# Designing a nanobody against a plasmid maintenance system killer

The target is the plasmid maintenance system killer protein from Rhodospirillales.

Target sequence: MINTYKNAKTRKVHETGEPKGSKGLDGERAARVLDILDAADGLNALPVLASYRVHKLKGDRDGQWSITVNLPWTVCFMPTDQGWDDVEITDYHKG

Starting nanobody, numbered sequentially along the chain: DVQLQASGGGSVQAGGSLRLSCVASQNISNFIVMGWYRQVPGSQRERVALIGKKKTVYAGSVEGRFTISRDNAKNSIYLQMNNLKPEDSAVYYCRATDSKLYWGQGTQVTVSS

In silico complex, binder last:
């Protein structure tokens, strides 16, 4: 389950399906990805479909994982023993 | 086209109980997540309870008072709401997720002190 959101915008997109100012974000798809993440019981329960591109991040976001919403938008999160921390919708590839 | 029909709302006094039902037009075992959201006029919808394949999730404000459940044979989920408080007054919406996102129409819950 999601323990914390990185920001209020991510939480509001999850609740409403509206992009909340993130240009080009598919807000309804983001809300679906966040539902999947919130109900998942560990990393093994996450979808393995190629379009989700679930993978561990490196560099500045080492320890985080990513699920694709619609390029360039992703959901990043930190796995913990108690669920998912710092859940964030972001375009992290822009830097 | 998936239809979600929510029902069971009504008026109760504080401390009372209600049970909400949401019936889907298709086999709910195909959904990854189902759940309940609520909305007070002028606010955004907020998560109340979710039910996935193995796990349930509750908003902190309802934990211990509300219970979500699923009956696959009846294509339904339920929300048992106990020890209701005035701040639980809202329109409650059923939501389901597979490759698409589905919302039901709301059912009004009103808790008077």
């Amino acid at each position: 389950m999601i323990n914390t959101y990185k920001n209020a915008k991510t939480r509001k997109v999850h609740e409403t399906g509206e992009p909340k100012g993130s240009k080009g974000l598919d807000g309804e798809r983001a809300a679906r990805v966040l539902d999947i993440l919130d109900a998942a019981d560990g990393l093994n329960a996450l979808p393995v479909l190629a379009s989700y591109r679930v993978h561990k991040l490196k560099g500045d976001r080492d320890g985080q994982w990513s699920i694709t919403v619609n390029l360039p938008w992703t959901v990043c999160f930190m796995p913990t023993d108690q669920g998912w921390d710092d859940v964030e919708i972001t375009d992290y590839h822009k830097g | 086209d998936v239809q979600l029909q929510a029902s069971g709302g009504g008026s109760v006094q504080a401390g009372g109980s209600l049970r909400l039902s949401c019936v889907a037009s298709q086999n709910i075992s195909n959904f990854i997540v189902m759940g309940w959201y609520r909305q007070v006029p002028g606010s955004q919808r907020e998560r109340v309870a979710l039910i996935g394949k193995k796990k349930t999730v509750y908003a902190g404000s309802v934990e211990g008072r509300f219970t979500i459940s699923r009956d696959n044979a009846k294509n339904s989920i339920y929300l048992q709401m106990n020890n209701l408080k005035p701040e639980d007054s809202a329109v409650y919406y059923c939501r389901a997720t597979d490759s698409k996102l589905y919302w039901g129409q709301g059912t009004q819950v009103t808790v008077s002190s």

All structures and binding changes here come from computational prediction, with no laboratory measurement.

## The binder's CDR2 and CDR3

The first variant combines Val57Lys in CDR2 with Ser99Ala in CDR3, and it ranks far higher than the starting design. The starting nanobody cannot be placed reliably on the target. In the variant, Lys57 lies against target Met1, Ala39 and Ala40 and forms a salt bridge with Asp41, while Ala99 only grazes target Glu28 and Arg32. Charge pairing is a plausible reason for the gain, but the effects of the two mutations cannot be separated. Both enter the baseline, the best design so far.

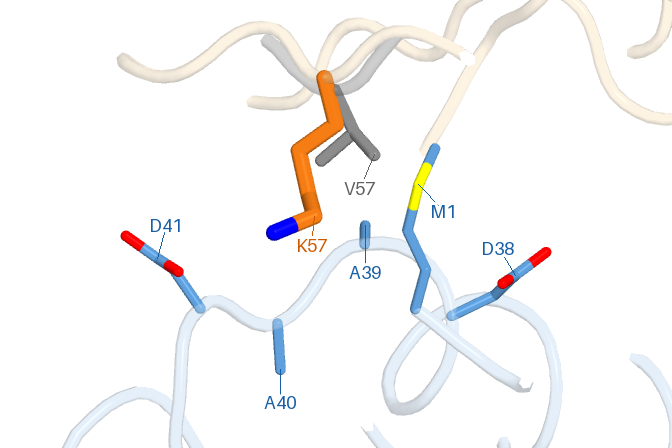
Val57Lys near target Met1, Asp38, Ala39, Ala40 and Asp41, with the old binder laid onto the new pose (old side chain gray, new one orange, target residues blue). The close-ups each come from a single predicted structure, whose polar contacts are dashed; the text counts only contacts that most of the models share.

Lys55Arg, in CDR2, is disfavored by the calculation. The lysine forms a salt bridge with target Asp41, and arginine keeps it while also packing against that residue. Elsewhere, binder Gln44 loses touch with target Arg11. The local contacts do not explain the decline, and Lys55 stays.

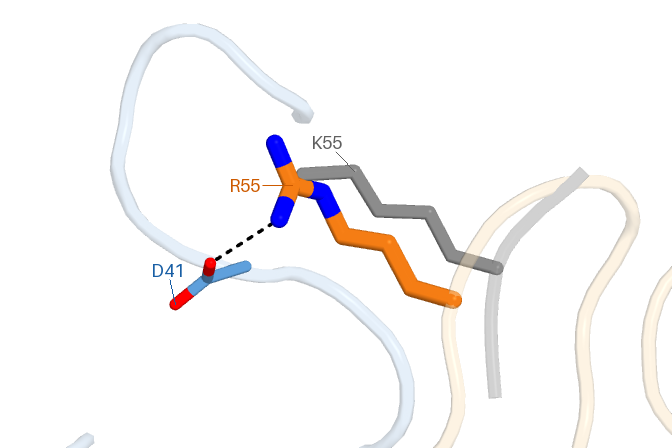
Lys55Arg beside target Asp41.

With Thr97Ile in CDR3, predicted affinity falls sharply. Thr97 rests against Arg32 and Asp35 on a target helix and hydrogen-bonds to Asp35, whereas the isoleucine variant has no dependable binding position. Isoleucine is branched like threonine but is larger and lacks the hydroxyl, so it probably crowds the site and leaves the carboxylate without a partner.

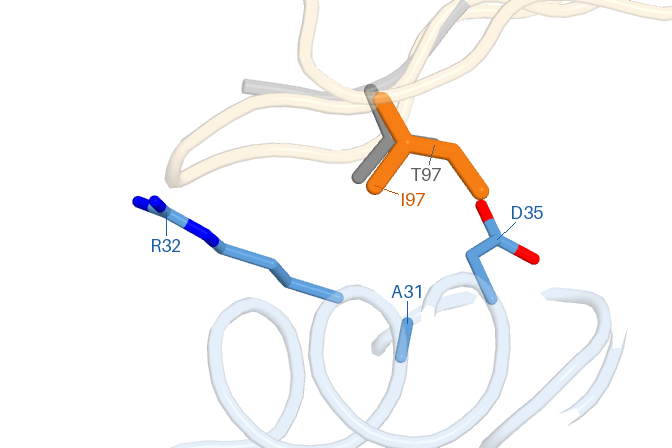
Thr97Ile near target Ala31, Arg32 and Asp35, with the variant laid onto the baseline's pose.

## Side chains along CDR2

Leu50Thr is strongly favored by the calculation. Leu50 sits against target Asp38 and Ala39, but Thr50 makes no consistent contact, and the nanobody shifts. In the framework, Tyr37 now meets target Glu15, and Gln44 gives up a hydrogen bond to target Arg11 for one to Lys20 and packing against Lys12. In CDR1, Ile32 leaves target Arg32, and Val33 leaves target Ala39.

Removing a bulky, nonpolar group beside an aspartate may let the whole binder settle more comfortably. Thr50 joins the baseline.

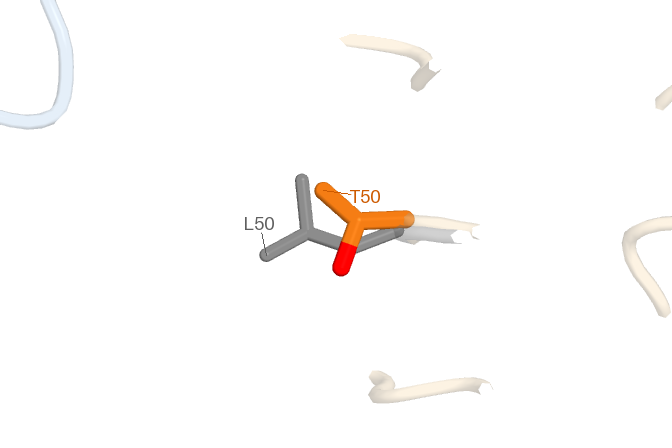
Leu50Thr, with the old binder laid onto the new pose and no target residue close enough to draw.

The next variant, Lys55Gly, ranks lower. Glycine has no side chain to maintain the salt bridge with target Asp41. The neighboring binder Lys54 takes over that pairing, but apparently does not make up the loss. Since arginine also falls short, position 55 seems to need the particular shape of lysine as well as its charge.

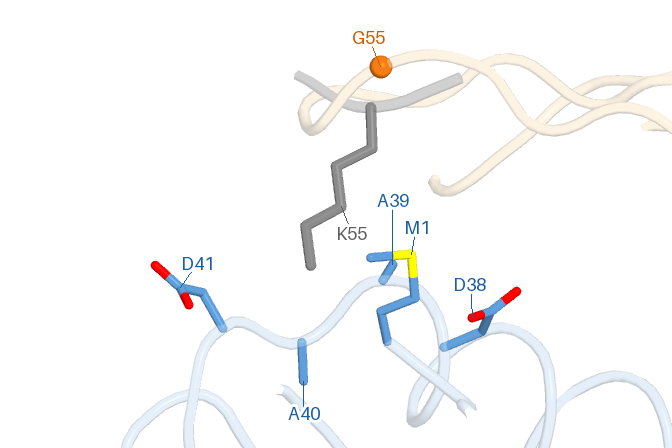
Lys55Gly near target Met1, Asp38, Ala39, Ala40 and Asp41.

## CDR3 and CDR1

Predicted affinity drops steeply with Arg95Asn in CDR3. Arg95 links separate parts of the target, hydrogen-bonding to the backbone of His14 and Glu15 while forming a salt bridge with Asp35. With asparagine, the prediction finds no convincing arrangement of the complex. A short, neutral amide presumably cannot span that gap or balance the aspartate's charge.

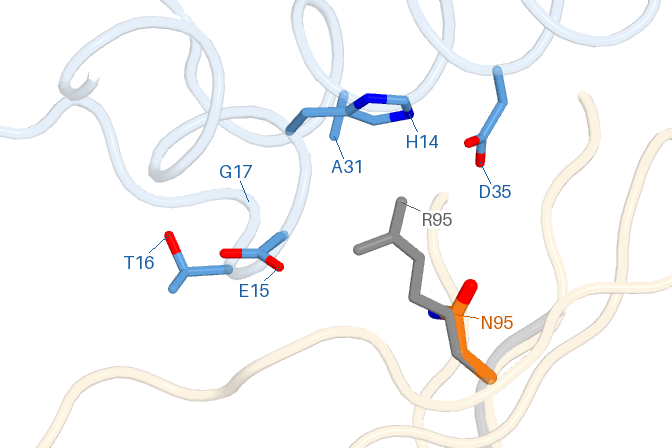
Arg95Asn near target His14, Glu15, Thr16, Gly17, Ala31 and Asp35, with the variant laid onto the baseline's pose.

Val33Ile in CDR1, paired with Asp98Val in CDR3, ranks far below the baseline. Position 33 lies against target Asp35 both before and after, and position 98 still only brushes target Arg32. Farther away, framework Trp103 loses its contact with target Thr16. These modest differences do not account for so large a drop, and neither mutation can be blamed individually. Both are discarded.

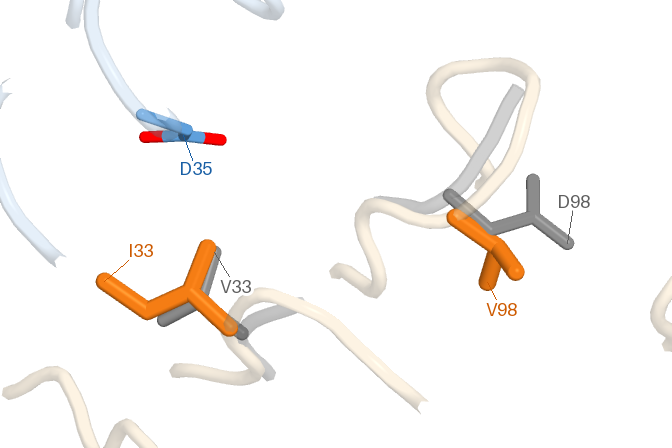
Val33Ile and Asp98Val, with target Asp35.

The calculation strongly disfavors Leu101Phe in CDR3. Leu101 nestles against target Ala31, and with phenylalanine the binder's placement becomes uncertain. A small alanine on a helix can leave a shallow hollow for an aliphatic side chain, and a rigid aromatic ring may fit that space poorly.

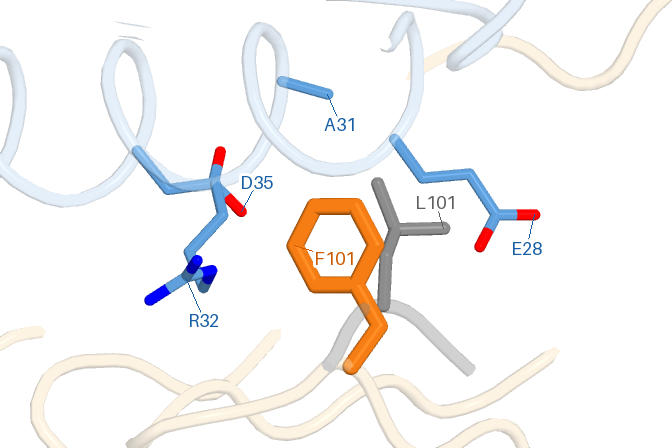
Leu101Phe near target Glu28, Ala31, Arg32 and Asp35.

## CDR2 and the target's N-terminus

Lys57Ile lowers predicted affinity. In the current pose, Lys57 packs against target Met1, hydrogen-bonds to the backbone of Ile2 and forms a salt bridge with Asp38. Isoleucine touches Met1 and Asp38 but supplies neither polar interaction. Binder Arg47 pairs with Asp38 instead, without restoring the ranking. This single mutation supports the idea that the charged tip of Lys57 is useful, and the lysine is retained.

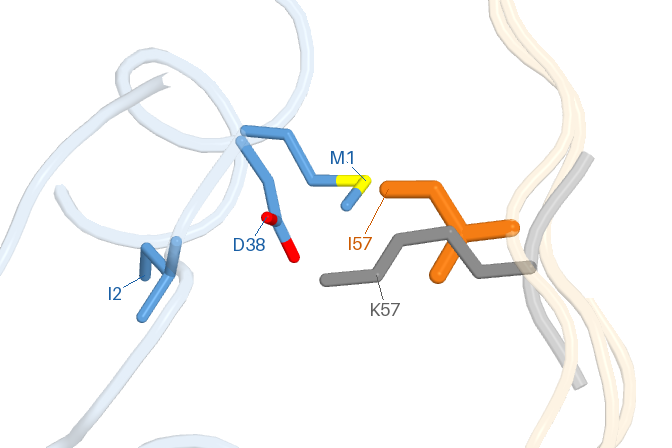
Lys57Ile beside target Met1, Ile2 and Asp38.

## CDR3 and the helix carrying target Arg32 and Asp35

Leu101His ranks much lower than the baseline. The leucine's contact with target Ala31 gives way to a complex that cannot be modelled with confidence. Histidine is smaller and more polar than phenylalanine, yet the outcome is similar, which suggests that their shared flat ring is the problem.

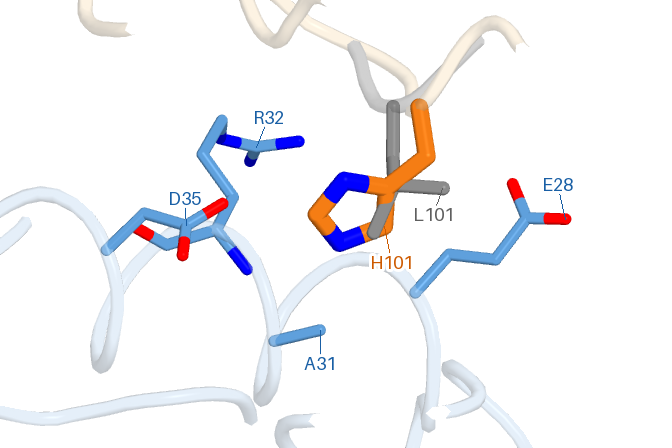
Leu101His near target Glu28, Ala31, Arg32 and Asp35.

Thr97Asn is heavily disfavored. Threonine packs against target Arg32 and Asp35 and hydrogen-bonds to the latter, while the asparagine variant finds no well-defined position on the target. Asparagine can also donate hydrogen bonds, so polarity alone seems insufficient. Its amide reaches farther than the threonine hydroxyl and may miss the required geometry.

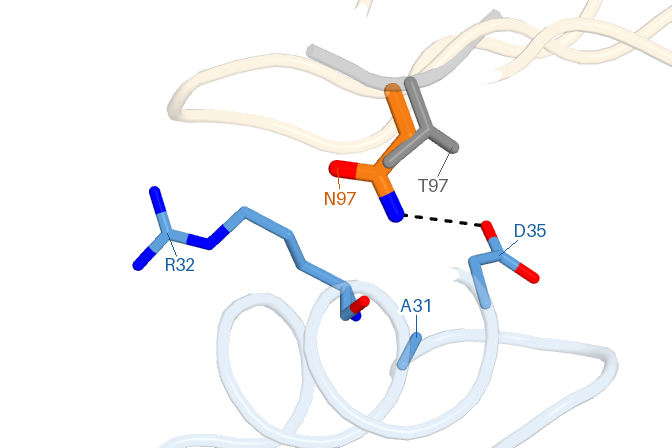
Thr97Asn near target Ala31, Arg32 and Asp35.

With Asp98Trp, predicted affinity rises. Asp98 makes only glancing contact with target Arg32, whereas Trp98 forms a backbone hydrogen bond to it. Binder Ile32 also comes to rest against target Asp35. The indole ring has no evident packing partner, so the benefit may come from how the loop sits. Simply removing the negative charge is a doubtful explanation, since the earlier variant containing Val98 ranks poorly, although it carries a second mutation. Trp98 becomes part of the baseline.

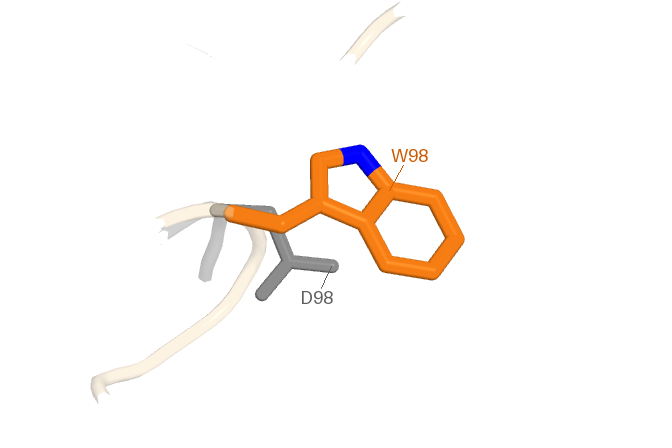
Asp98Trp, with no target residue close enough to draw.

Leu101Phe, tried on this updated baseline, again ranks far lower. Leu101 now lies against target Glu28 and Arg32 as well as Ala31, and phenylalanine once more leaves the docking unresolved. The leucine appears to fit among the alanine and the nonpolar stems of its charged neighbors in a way the ring cannot.

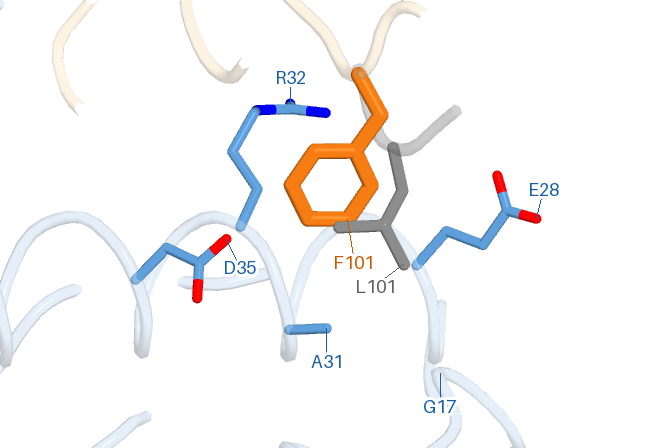
Leu101Phe near target Gly17, Glu28, Ala31, Arg32 and Asp35.

Ala99Leu leaves the ranking essentially unchanged. Ala99 makes a backbone hydrogen bond to target Arg32, while leucine only skims that residue, and binder Ile32 loses its contact with target Asp35. These small losses carry no clear cost, and the extra bulk brings no clear benefit. The baseline keeps alanine.

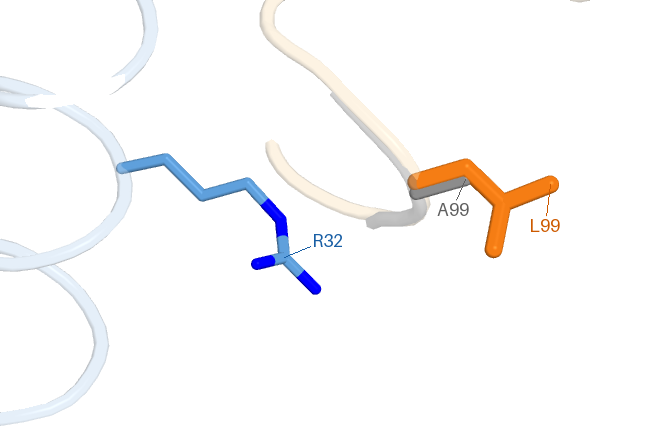
Ala99Leu beside target Arg32.

Arg95His causes a large fall in predicted affinity. Where arginine ties the backbone of target His14 and Glu15 to Asp35, histidine yields no trustworthy model of the complex. It is shorter and mostly uncharged at neutral pH, so it probably fails for the same reasons as asparagine.

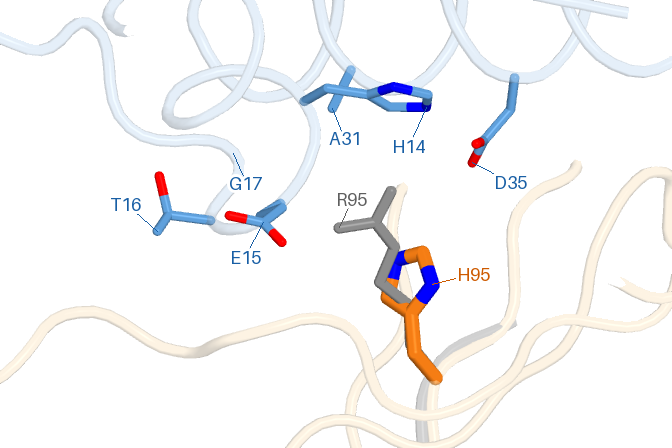
Arg95His near target His14, Glu15, Thr16, Gly17, Ala31 and Asp35, with the variant laid onto the baseline's pose.

Thr97Ser ranks lower, though less severely than the other replacements at this position. Serine preserves the hydrogen bond and packing with target Asp35 but no longer lies against Arg32. Binder Gln44 also loses contact with target Lys12. The series suggests that the hydroxyl is central to holding the pose, while threonine's methyl group adds useful packing. Thr97 remains.

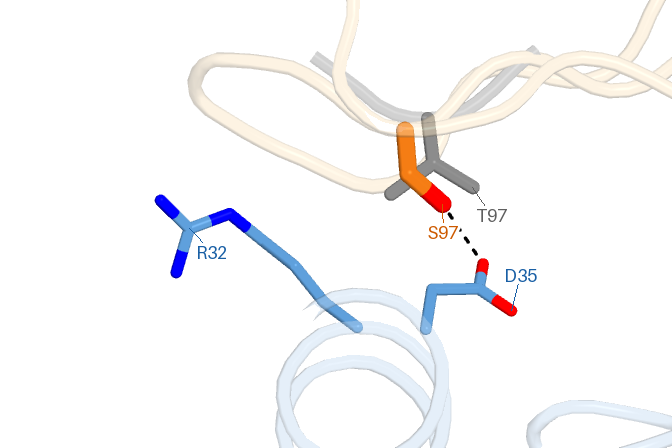
Thr97Ser beside target Arg32 and Asp35.

Arg95Lys together with Ala99Met is strongly disfavored by the calculation. Lys95 keeps the salt bridge with target Asp35 but drops the hydrogen bonds to the backbone of His14 and Glu15. Met99 retains the backbone hydrogen bond to target Arg32. Elsewhere, binder Ile32 no longer packs on target Asp35, Gln44 no longer packs on target Lys20, and Arg47 loses a backbone hydrogen bond to target Glu15.

Position 95 is the likelier cause, because lysine's amine cannot reproduce the spread of donors on arginine's guanidinium group. The paired mutations leave that inference unproven, and neither is kept.

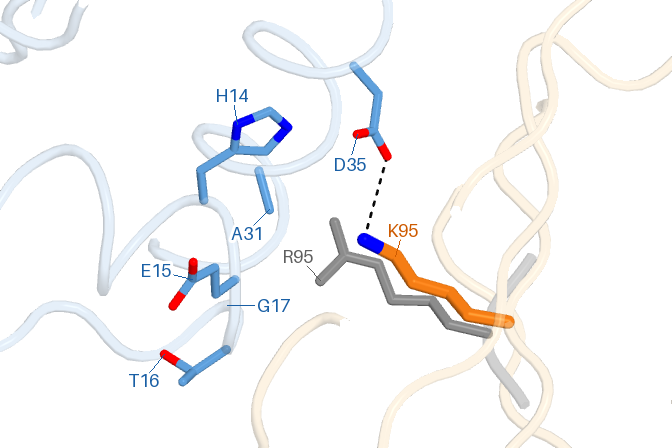
Arg95Lys near target His14, Glu15, Thr16, Gly17, Ala31 and Asp35.

When Arg95Asn is introduced into the baseline containing Trp98, it again ranks far lower. Without arginine's links to target His14, Glu15 and Asp35, the binder has no reliable placement. The gain at position 98 evidently does not relieve the need for this anchor.

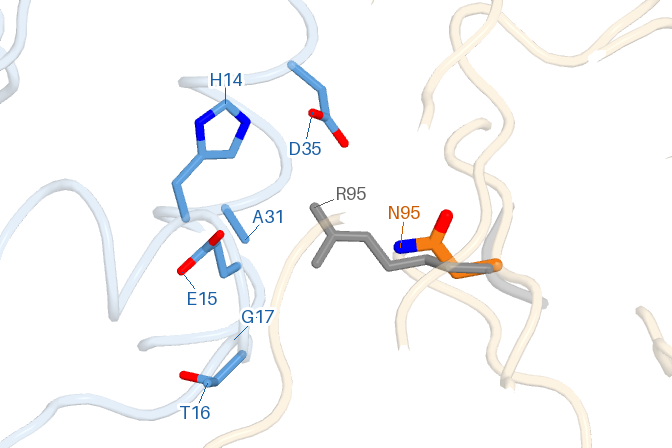
Arg95Asn near target His14, Glu15, Thr16, Gly17, Ala31 and Asp35, with the variant laid onto the baseline's pose.

Predicted affinity holds about level with Ala99Asn. Both alanine and asparagine make the backbone hydrogen bond to target Arg32. Taken with the leucine result, this suggests that the side chain at position 99 matters little. The baseline is unchanged.

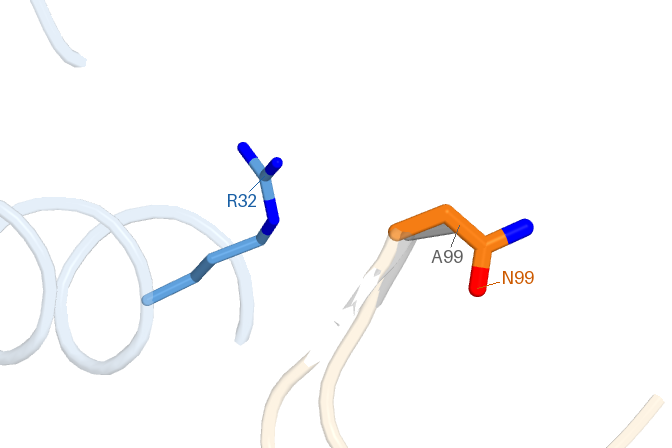
Ala99Asn beside target Arg32.

## The complete interface

The best design carries Leu50Thr, Val57Lys, Asp98Trp and Ser99Ala. It ranks far above the starting nanobody, and its interface is predicted with confidence.

Final nanobody: DVQLQASGGGSVQAGGSLRLSCVASQNISNFIVMGWYRQVPGSQRERVATIGKKKTKYAGSVEGRFTISRDNAKNSIYLQMNNLKPEDSAVYYCRATWAKLYWGQGTQVTVSS

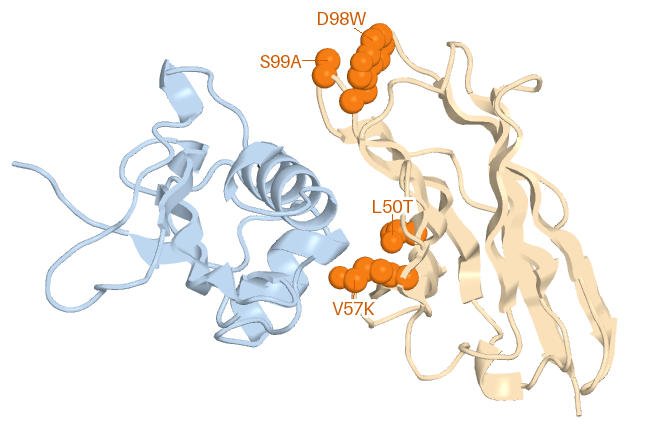
The whole final complex, with the target pale blue, the binder pale orange and side chains that differ from the start shown as orange spheres.

The predictions favor a binder whose CDR3 fits closely around target Asp35. Position 95 calls for arginine, which pairs with that carboxylate and also reaches the backbone of target His14 and Glu15. Position 97 is best served by threonine, with a hydroxyl for Asp35 and a compact shape that packs against target Arg32. Leucine at 101 covers target Glu28, Ala31 and Arg32. Tryptophan is preferred to aspartate at 98, while 99 accepts alanine, leucine or asparagine.

In CDR2, the calculation favors lysines at 55 and 57, facing target Asp41, Asp38 and the N-terminus. At 50, it prefers the smaller, polar threonine to leucine, even though direct contact is lost. Binder Ile32 and Val33 add packing around target Asp35, and framework Tyr37, Gln44, Arg47 and Trp103 extend the interface over target Lys12, Glu15, Thr16 and Lys20.

The changes to avoid, by these predictions, are shorter side chains at 95, bulkier or hydroxyl-free ones at 97, aromatic rings at 101, and loss of the positive charge at 55 or 57. Even conservative swaps, such as Lys55Arg and Thr97Ser, lower predicted affinity, so shape appears to matter alongside charge and hydrogen bonding.